Side-chain changes in a minibinder against the XisI protein

The surface that the binder covered on the XisI protein of Poribacteria bacterium was largely made of loops, bordered by strands and helices. An acidic stretch ran through its middle, with hydrophobic and aromatic side chains on either side. The starting design, a 94-residue minibinder, laid its third helix, the following loop and two strands across this surface. All structures and binding effects described here were computed, and none was measured.

The target sequence, possibly a single domain of the protein: MDRQRVVGRDYPSIIKQILTEYSQIKPANGEFEQEVIFDDTGKHYQLLQIGWIEGKKRVFRPVIHIDIKEDRIWIQYDGIEDGVTRELLAAGIPKDKIVLGFHSPSMRKYTEYAVE

The starting binder: EERFLSRDEIEELIDLLESEFADVLSPEFFRRFRRYILSKAARRKLTLSEFIELYGKFANSYQNNGGGYPLLYREQDDDGNYYWEVADIFAAIQ

Each step altered the incumbent, meaning the best binder so far, and was judged against it.

The first step changed glutamate 53 to aspartate, and the variant lost to the incumbent on predicted affinity. From the third helix, Glu53 had hydrogen-bonded to the target's Thr85 and rested against its Phe102, despite the like charge of nearby Asp78. Aspartate keeps that charge on a shorter arm, but the complex could not be placed reliably, so its contacts were unknown.

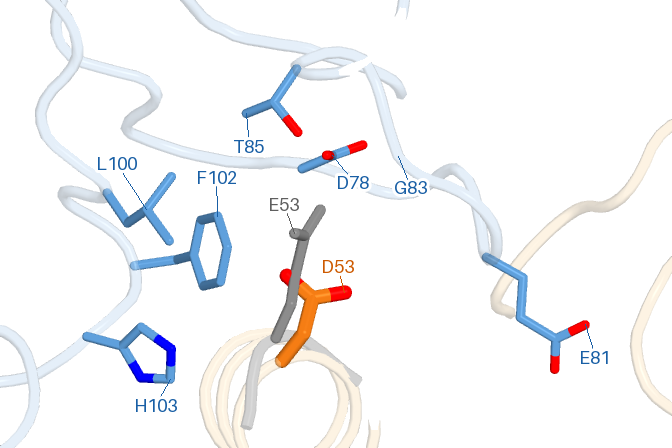
Glutamate 53 to aspartate, with the old side chain gray, the new one orange and target residues, including Asp78, Thr85 and Phe102, blue. Here and below, any dashes link polar atoms that lie close in one sampled model; a bond that most other predictions lack is treated as absent in the text.

Changing lysine 57 to tyrosine, one helical turn along, seemed inconsequential for predicted binding. Lys57 had formed a salt bridge with the target's Asp78 and hydrogen bonds to the backbone of its Ile80 and Glu81. Tyrosine gave these up, but lay against Asp78, Asp82, Gly83 and Phe102 and bonded to Thr85, perhaps an even trade. The incumbent stayed.

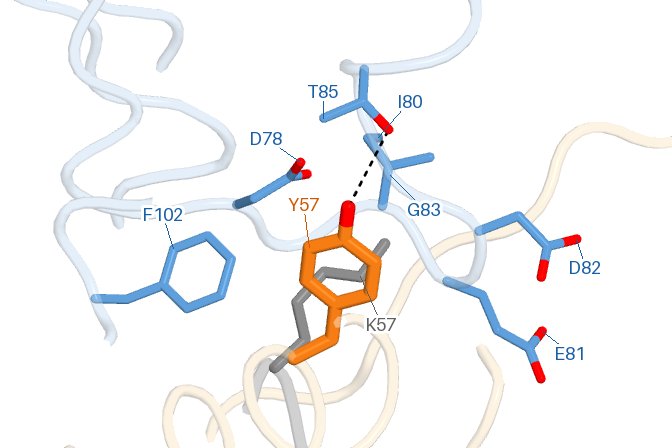
Lysine 57 to tyrosine, with target Asp78, Asp82, Gly83, Thr85 and Phe102.

For glutamate 53 to asparagine, the computed verdict was likely no change. The neutral amide left the target's Thr85 and Phe102 and hydrogen-bonded to its His103. Relief from the repulsion with Asp78 may have offset the lost contacts. Glu53 was retained.

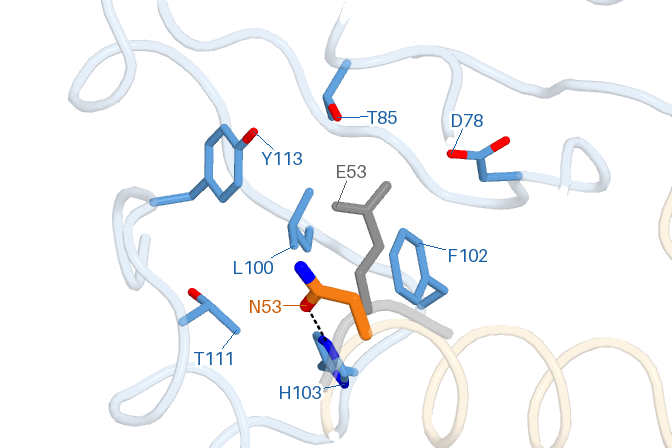
Glutamate 53 to asparagine, with target Asp78, Thr85, Phe102 and His103.

When serine 61 was changed to glutamine, predicted affinity rose. The binder's serine, in the third helix, had only grazed the target's Tyr77. Glutamine lay against that residue and hydrogen-bonded to it, so extra reach with a polar tip probably helped, although the binder's Asn60 lost its own contact there. This variant became the incumbent.

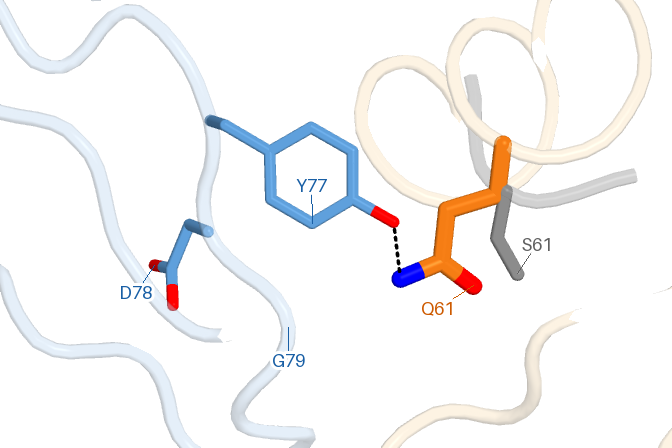
Serine 61 to glutamine, with target Tyr77, Asp78 and Gly79.

Against the new incumbent, the lysine 57 to glutamate variant lost heavily on predicted affinity. No dependable bound structure emerged. The change put a negative charge where lysine had paired with the target's Asp78 and donated hydrogen bonds to its backbone, so repulsion was the natural inference.

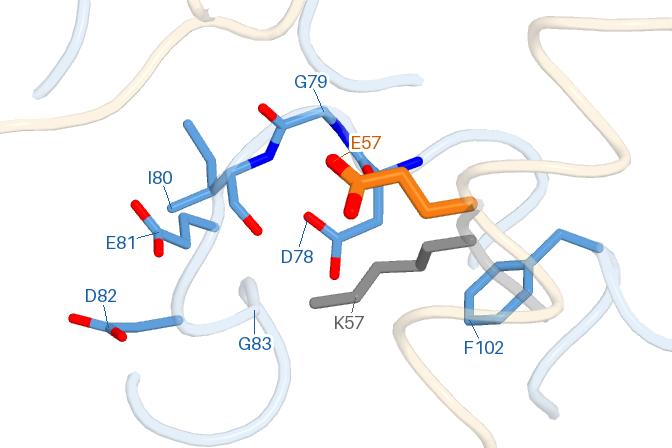
Lysine 57 to glutamate, with target Asp78, Ile80, Glu81 and Asp82.

The next step combined phenylalanine 21 to tryptophan, asparagine 65 to valine and leucine 71 to tyrosine, and the set appeared unfavorable to modelled binding. In the first helix, tryptophan met the target's Met107 as phenylalanine had, while loop position 65 still only brushed its Tyr77. Tyr71, in the same loop, kept the target's Gly79 but lost Glu81, and the binder's Tyr82 left the target's Ile25. No single change could be blamed.

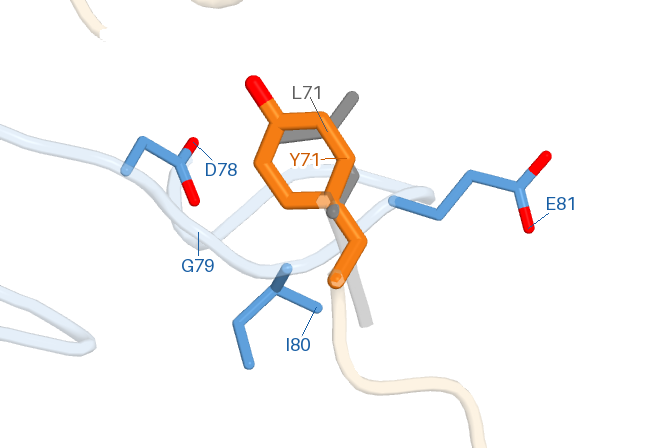
Leucine 71 to tyrosine, with target residues Asp78 through Glu81.

For lysine 40 to tyrosine, glutamate 53 to serine and lysine 57 to tryptophan together, the prediction was much worse binding. Lys40, in the second helix, had made salt bridges to the target's Glu81 and Asp82. The set thus removed positive charges facing the acidic loop along with the side chain that reached the target's Thr85. The resulting structure was too uncertain to show which loss mattered.

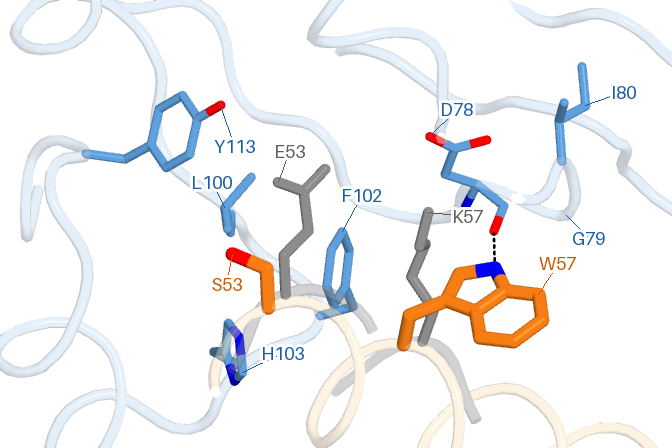
Lysine 57 to tryptophan and glutamate 53 to serine, with target Asp78, Ile80, Leu100 and Phe102.

With glutamate 53 changed to threonine, computed affinity fell sharply. In this incumbent, glutamate bonded to the target's Thr85 and lay against its Leu100, whereas threonine touched only Phe102. The binder's Ser49 also lost its hydrogen bond to the backbone of the target's Glu112, and its Tyr55 left the target's His103. A short side chain branched at the beta carbon may have suited this helix poorly, and it found no substitute hydrogen bond.

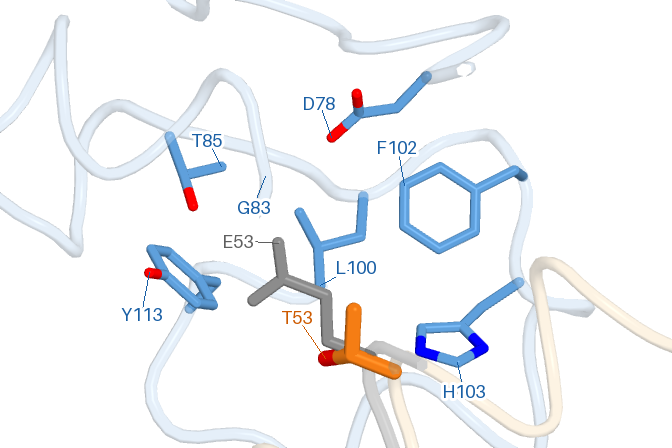
Glutamate 53 to threonine, with target Thr85, Leu100, Phe102 and His103.

Glutamate 53 to aspartate was then tried with Gln61 present, and it lost to the incumbent on predicted affinity. Like asparagine earlier, aspartate bonded to the target's His103 in place of Thr85, but the binder's Ile52 lost its hold on that histidine and Ser49 again lost its bond. Since asparagine had tied, shortness alone was an unlikely cause. Keeping the charge without glutamate's reach may have been the problem.

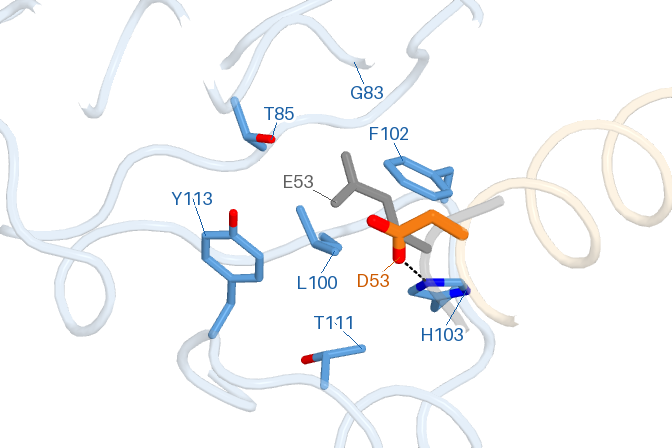
Glutamate 53 to aspartate, with target Thr85, Leu100 and His103.

Lysine 57 to arginine appeared favorable to predicted binding. Arginine preserved the salt bridge to the target's Asp78, the backbone bonds to Ile80 and Glu81 and the contact with Phe102, and it also reached Gly83. Its broad guanidinium group, rich in hydrogen-bond donors, plausibly fitted this acidic loop better. Although the binder's Gln61 eased away from the target's Tyr77, Arg57 was carried forward.

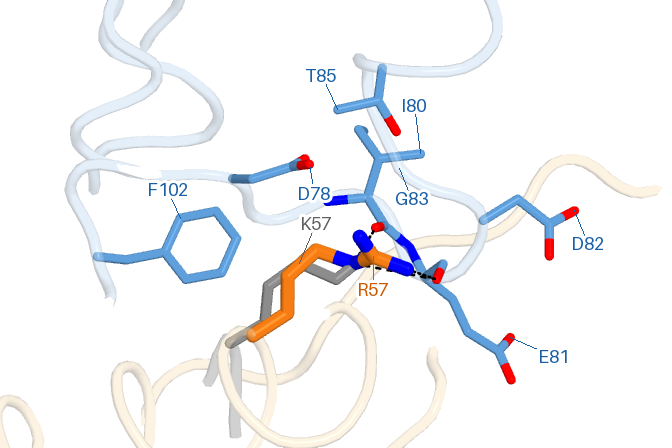
Lysine 57 to arginine, with target Asp78, Ile80, Glu81, Gly83 and Phe102.

The forecast for glutamine 61 to tryptophan was likely worse binding. Where glutamine now only skimmed the target's Tyr77, the indole covered Tyr77 and Gly79 and bonded to the backbone of Asp78. However, the binder's Arg57 lost the target's Gly83, and its Leu48 lost the target's Tyr110. The bulky ring may have shifted the helix, though the contacts did not clearly account for the result.

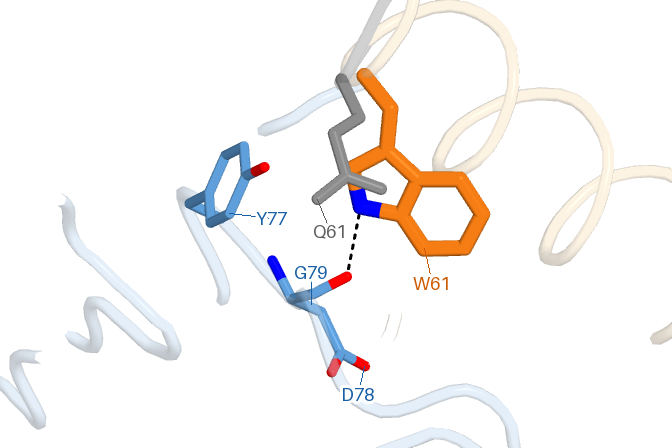
Glutamine 61 to tryptophan, with target Tyr77, Asp78 and Gly79.

When serine 49 to proline, leucine 54 to arginine and alanine 92 to isoleucine went in together, modelled affinity dropped steeply. Pro49, early in the third helix, could not keep serine's hydrogen bond to the backbone of the target's Glu112. Position 54 exchanged contact with the target's Glu81 for a salt bridge to Asp82, and position 92 stayed clear of the interface. The binder's Phe21 also left the target's Met107. This step alone could not apportion the loss.

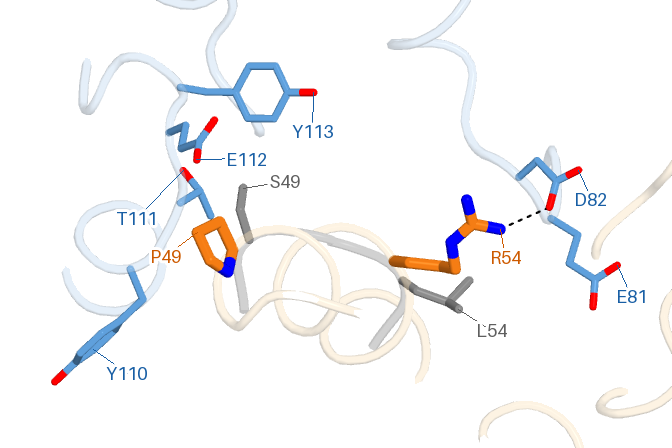
Serine 49 to proline and leucine 54 to arginine, with target Glu81, Asp82, Thr111 and Glu112.

A variant with arginine 57 to lysine, tyrosine 82 to alanine and tyrosine 83 to glycine trailed the incumbent on predicted affinity. Lysine kept the backbone bonds but lacked the salt bridge to the target's Asp78. The two tyrosines, on the binder's second strand, had covered the target's Ile25 and Ala28, and their small replacements made no lasting contact. The binder's neighboring Trp84 also lost a bond to the backbone of the target's Tyr22. Arginine's earlier advantage suggested that the reversion contributed, leaving the tyrosines' share unknown.

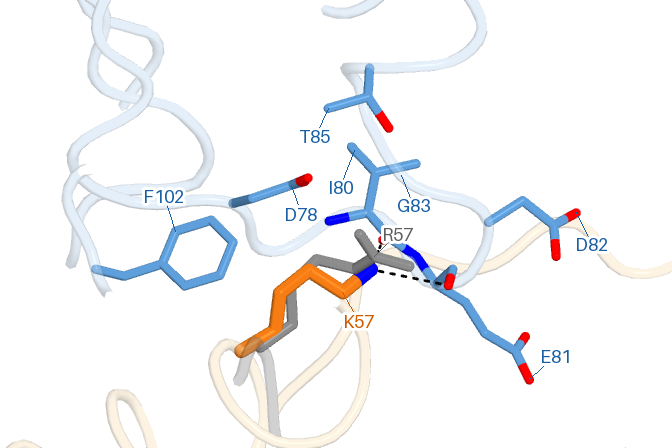
Arginine 57 to lysine, with target Asp78, Ile80, Glu81 and Phe102.

Serine 49 to proline, on its own, seemed unfavorable to computed binding. Proline still sat against the target's Thr111 and Glu112, but with neither a hydroxyl nor a backbone NH it had no hydrogen bond to donate. Losing the bond to the Glu112 backbone was the simplest explanation, and probably part of the larger drop in the earlier combination.

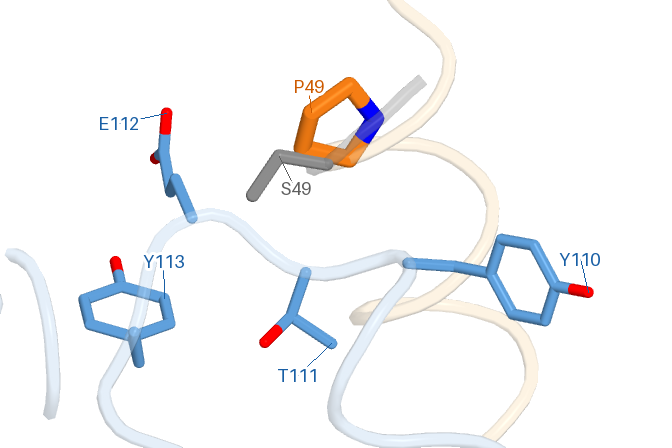
Serine 49 to proline, with target residues Tyr110 through Tyr113.

For leucine 71 to asparagine, the calculation pointed to likely worse binding. Asparagine kept leucine's contacts with the target's Gly79 and Glu81, added Ile80 and hydrogen-bonded to Glu81, while several contacts around the binder's third helix were rearranged. The local gains did not explain the outcome. Possibly a nonpolar side chain served better here, since a buried amide must give up its bonds to water.

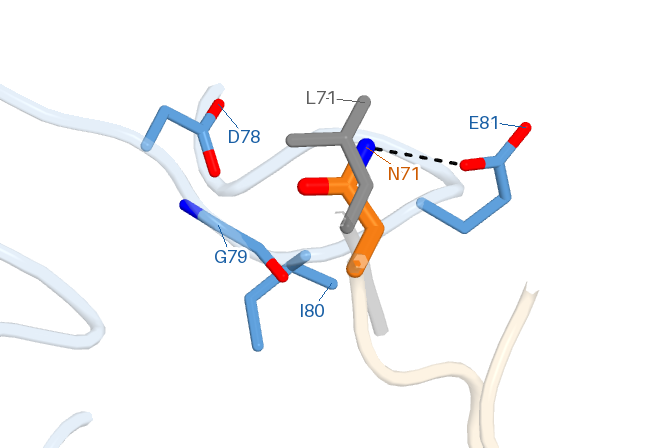
Leucine 71 to asparagine, with target Gly79, Ile80 and Glu81.

When alanine 92 was changed to isoleucine alone, predicted affinity held. Neither residue made lasting contact with the target from this loop near the binder's C-terminus, and the interface was unaltered. Alanine stayed.

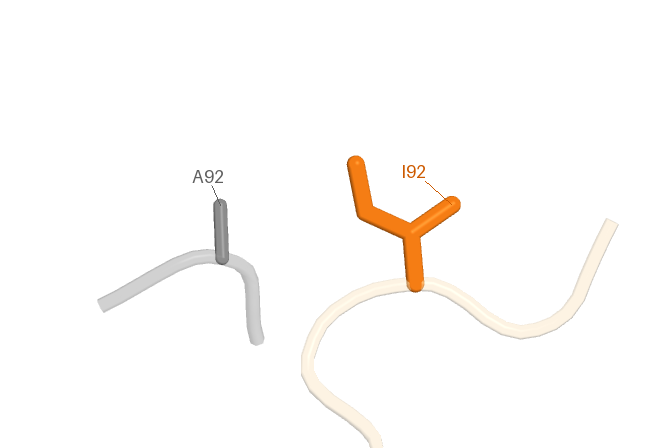
Alanine 92 to isoleucine, with the old binder laid onto the new pose and no target residue near enough to draw.

The variant combining leucine 16 to isoleucine, leucine 71 to phenylalanine and alanine 87 to lysine beat the incumbent on predicted affinity. Position 16, in the first helix, stayed off the target. Phe71 covered the target's Gly79 and Glu81 as leucine had, while loop position 87 gave up its contact with Glu81. The binder's Asn60 gained a bond to the backbone of the target's Gln76, though Arg57 lost the target's Gly83. A broader nonpolar face or added positive charge could have helped, but no change was isolated. All three were kept.

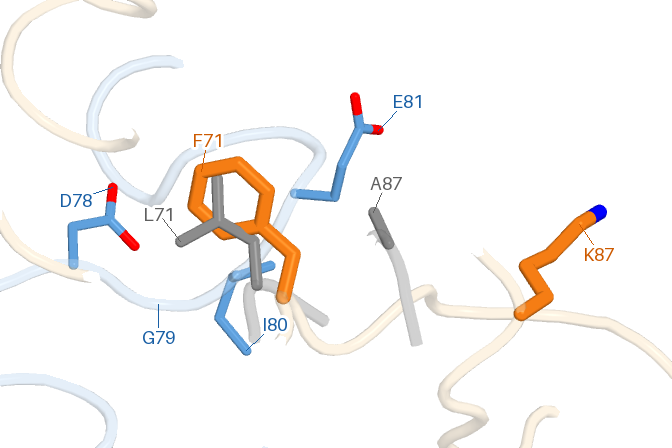
Leucine 71 to phenylalanine and alanine 87 to lysine, with target residues Asp78 through Glu81.

Leucine 54 to arginine, by itself, appeared unfavorable to predicted binding. Leucine, in the third helix, had only just reached the target's Glu81, whereas arginine formed a salt bridge with it and bonded to its backbone. But the binder's Tyr36 lost its hydrogen bond to that glutamate, and Phe21 left the target's Met107, as in the earlier variant carrying Arg54. Arginine may have disturbed the neighboring helices by more than its new bonds were worth.

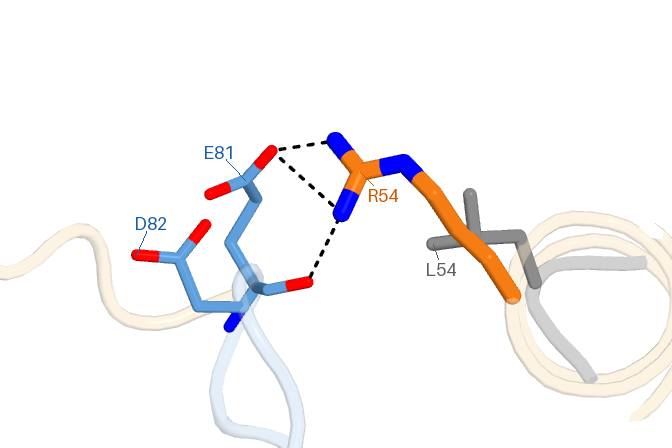
Leucine 54 to arginine, with target Glu81 and Asp82.

The best design overall therefore carried Ile16, Arg57, Gln61, Phe71 and Lys87. It was predicted to bind far better than the starting binder, with a confidently modelled interface.

Its sequence: EERFLSRDEIEELIDILESEFADVLSPEFFRRFRRYILSKAARRKLTLSEFIELYGRFANQYQNNGGGYPFLYREQDDDGNYYWEVKDIFAAIQ

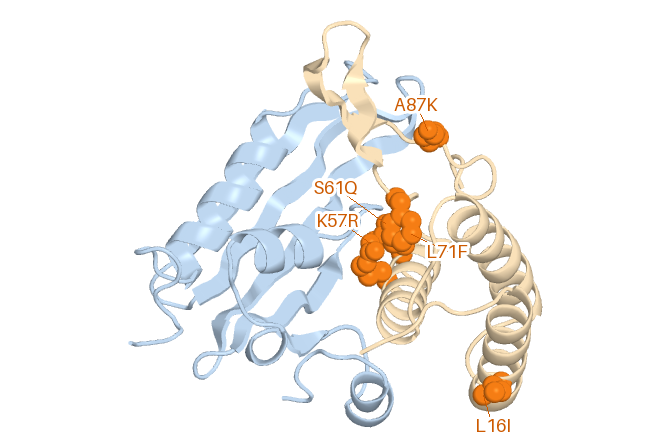
The whole final complex, with the target pale blue, the binder pale orange and side chains that differ from the start as orange spheres.

On this target, the predictions favored a binder that gripped the acidic loop from Asp78 to Asp82. Arginine served best at binder position 57, pairing with the target's Asp78 and bonding to its backbone, while the binder's Tyr36 and Lys40 held the target's Glu81. Along the third helix, the predictions favored a hydrogen-bond donor such as serine at 49, glutamate or neutral asparagine at 53, and glutamine at 61 beside the target's Tyr77. Position 71 appeared to prefer a nonpolar side chain, leucine or phenylalanine.

Other contacts persisted without being tested singly. The binder's Phe21, Ile52 and Tyr55 gathered around the target's Met107, its Leu72 paired backbones with the acidic loop, and its Tyr82, Tyr83 and Trp84 covered the target's Tyr22, Ile25 and Ala28.

The predictions argued against glutamate at binder position 57, aspartate or threonine at 53, proline at 49, tryptophan at 61, asparagine at 71 and arginine at 54. The last three each made a new hydrogen bond and still lowered predicted affinity, so an added contact had to be weighed against whatever was lost around it.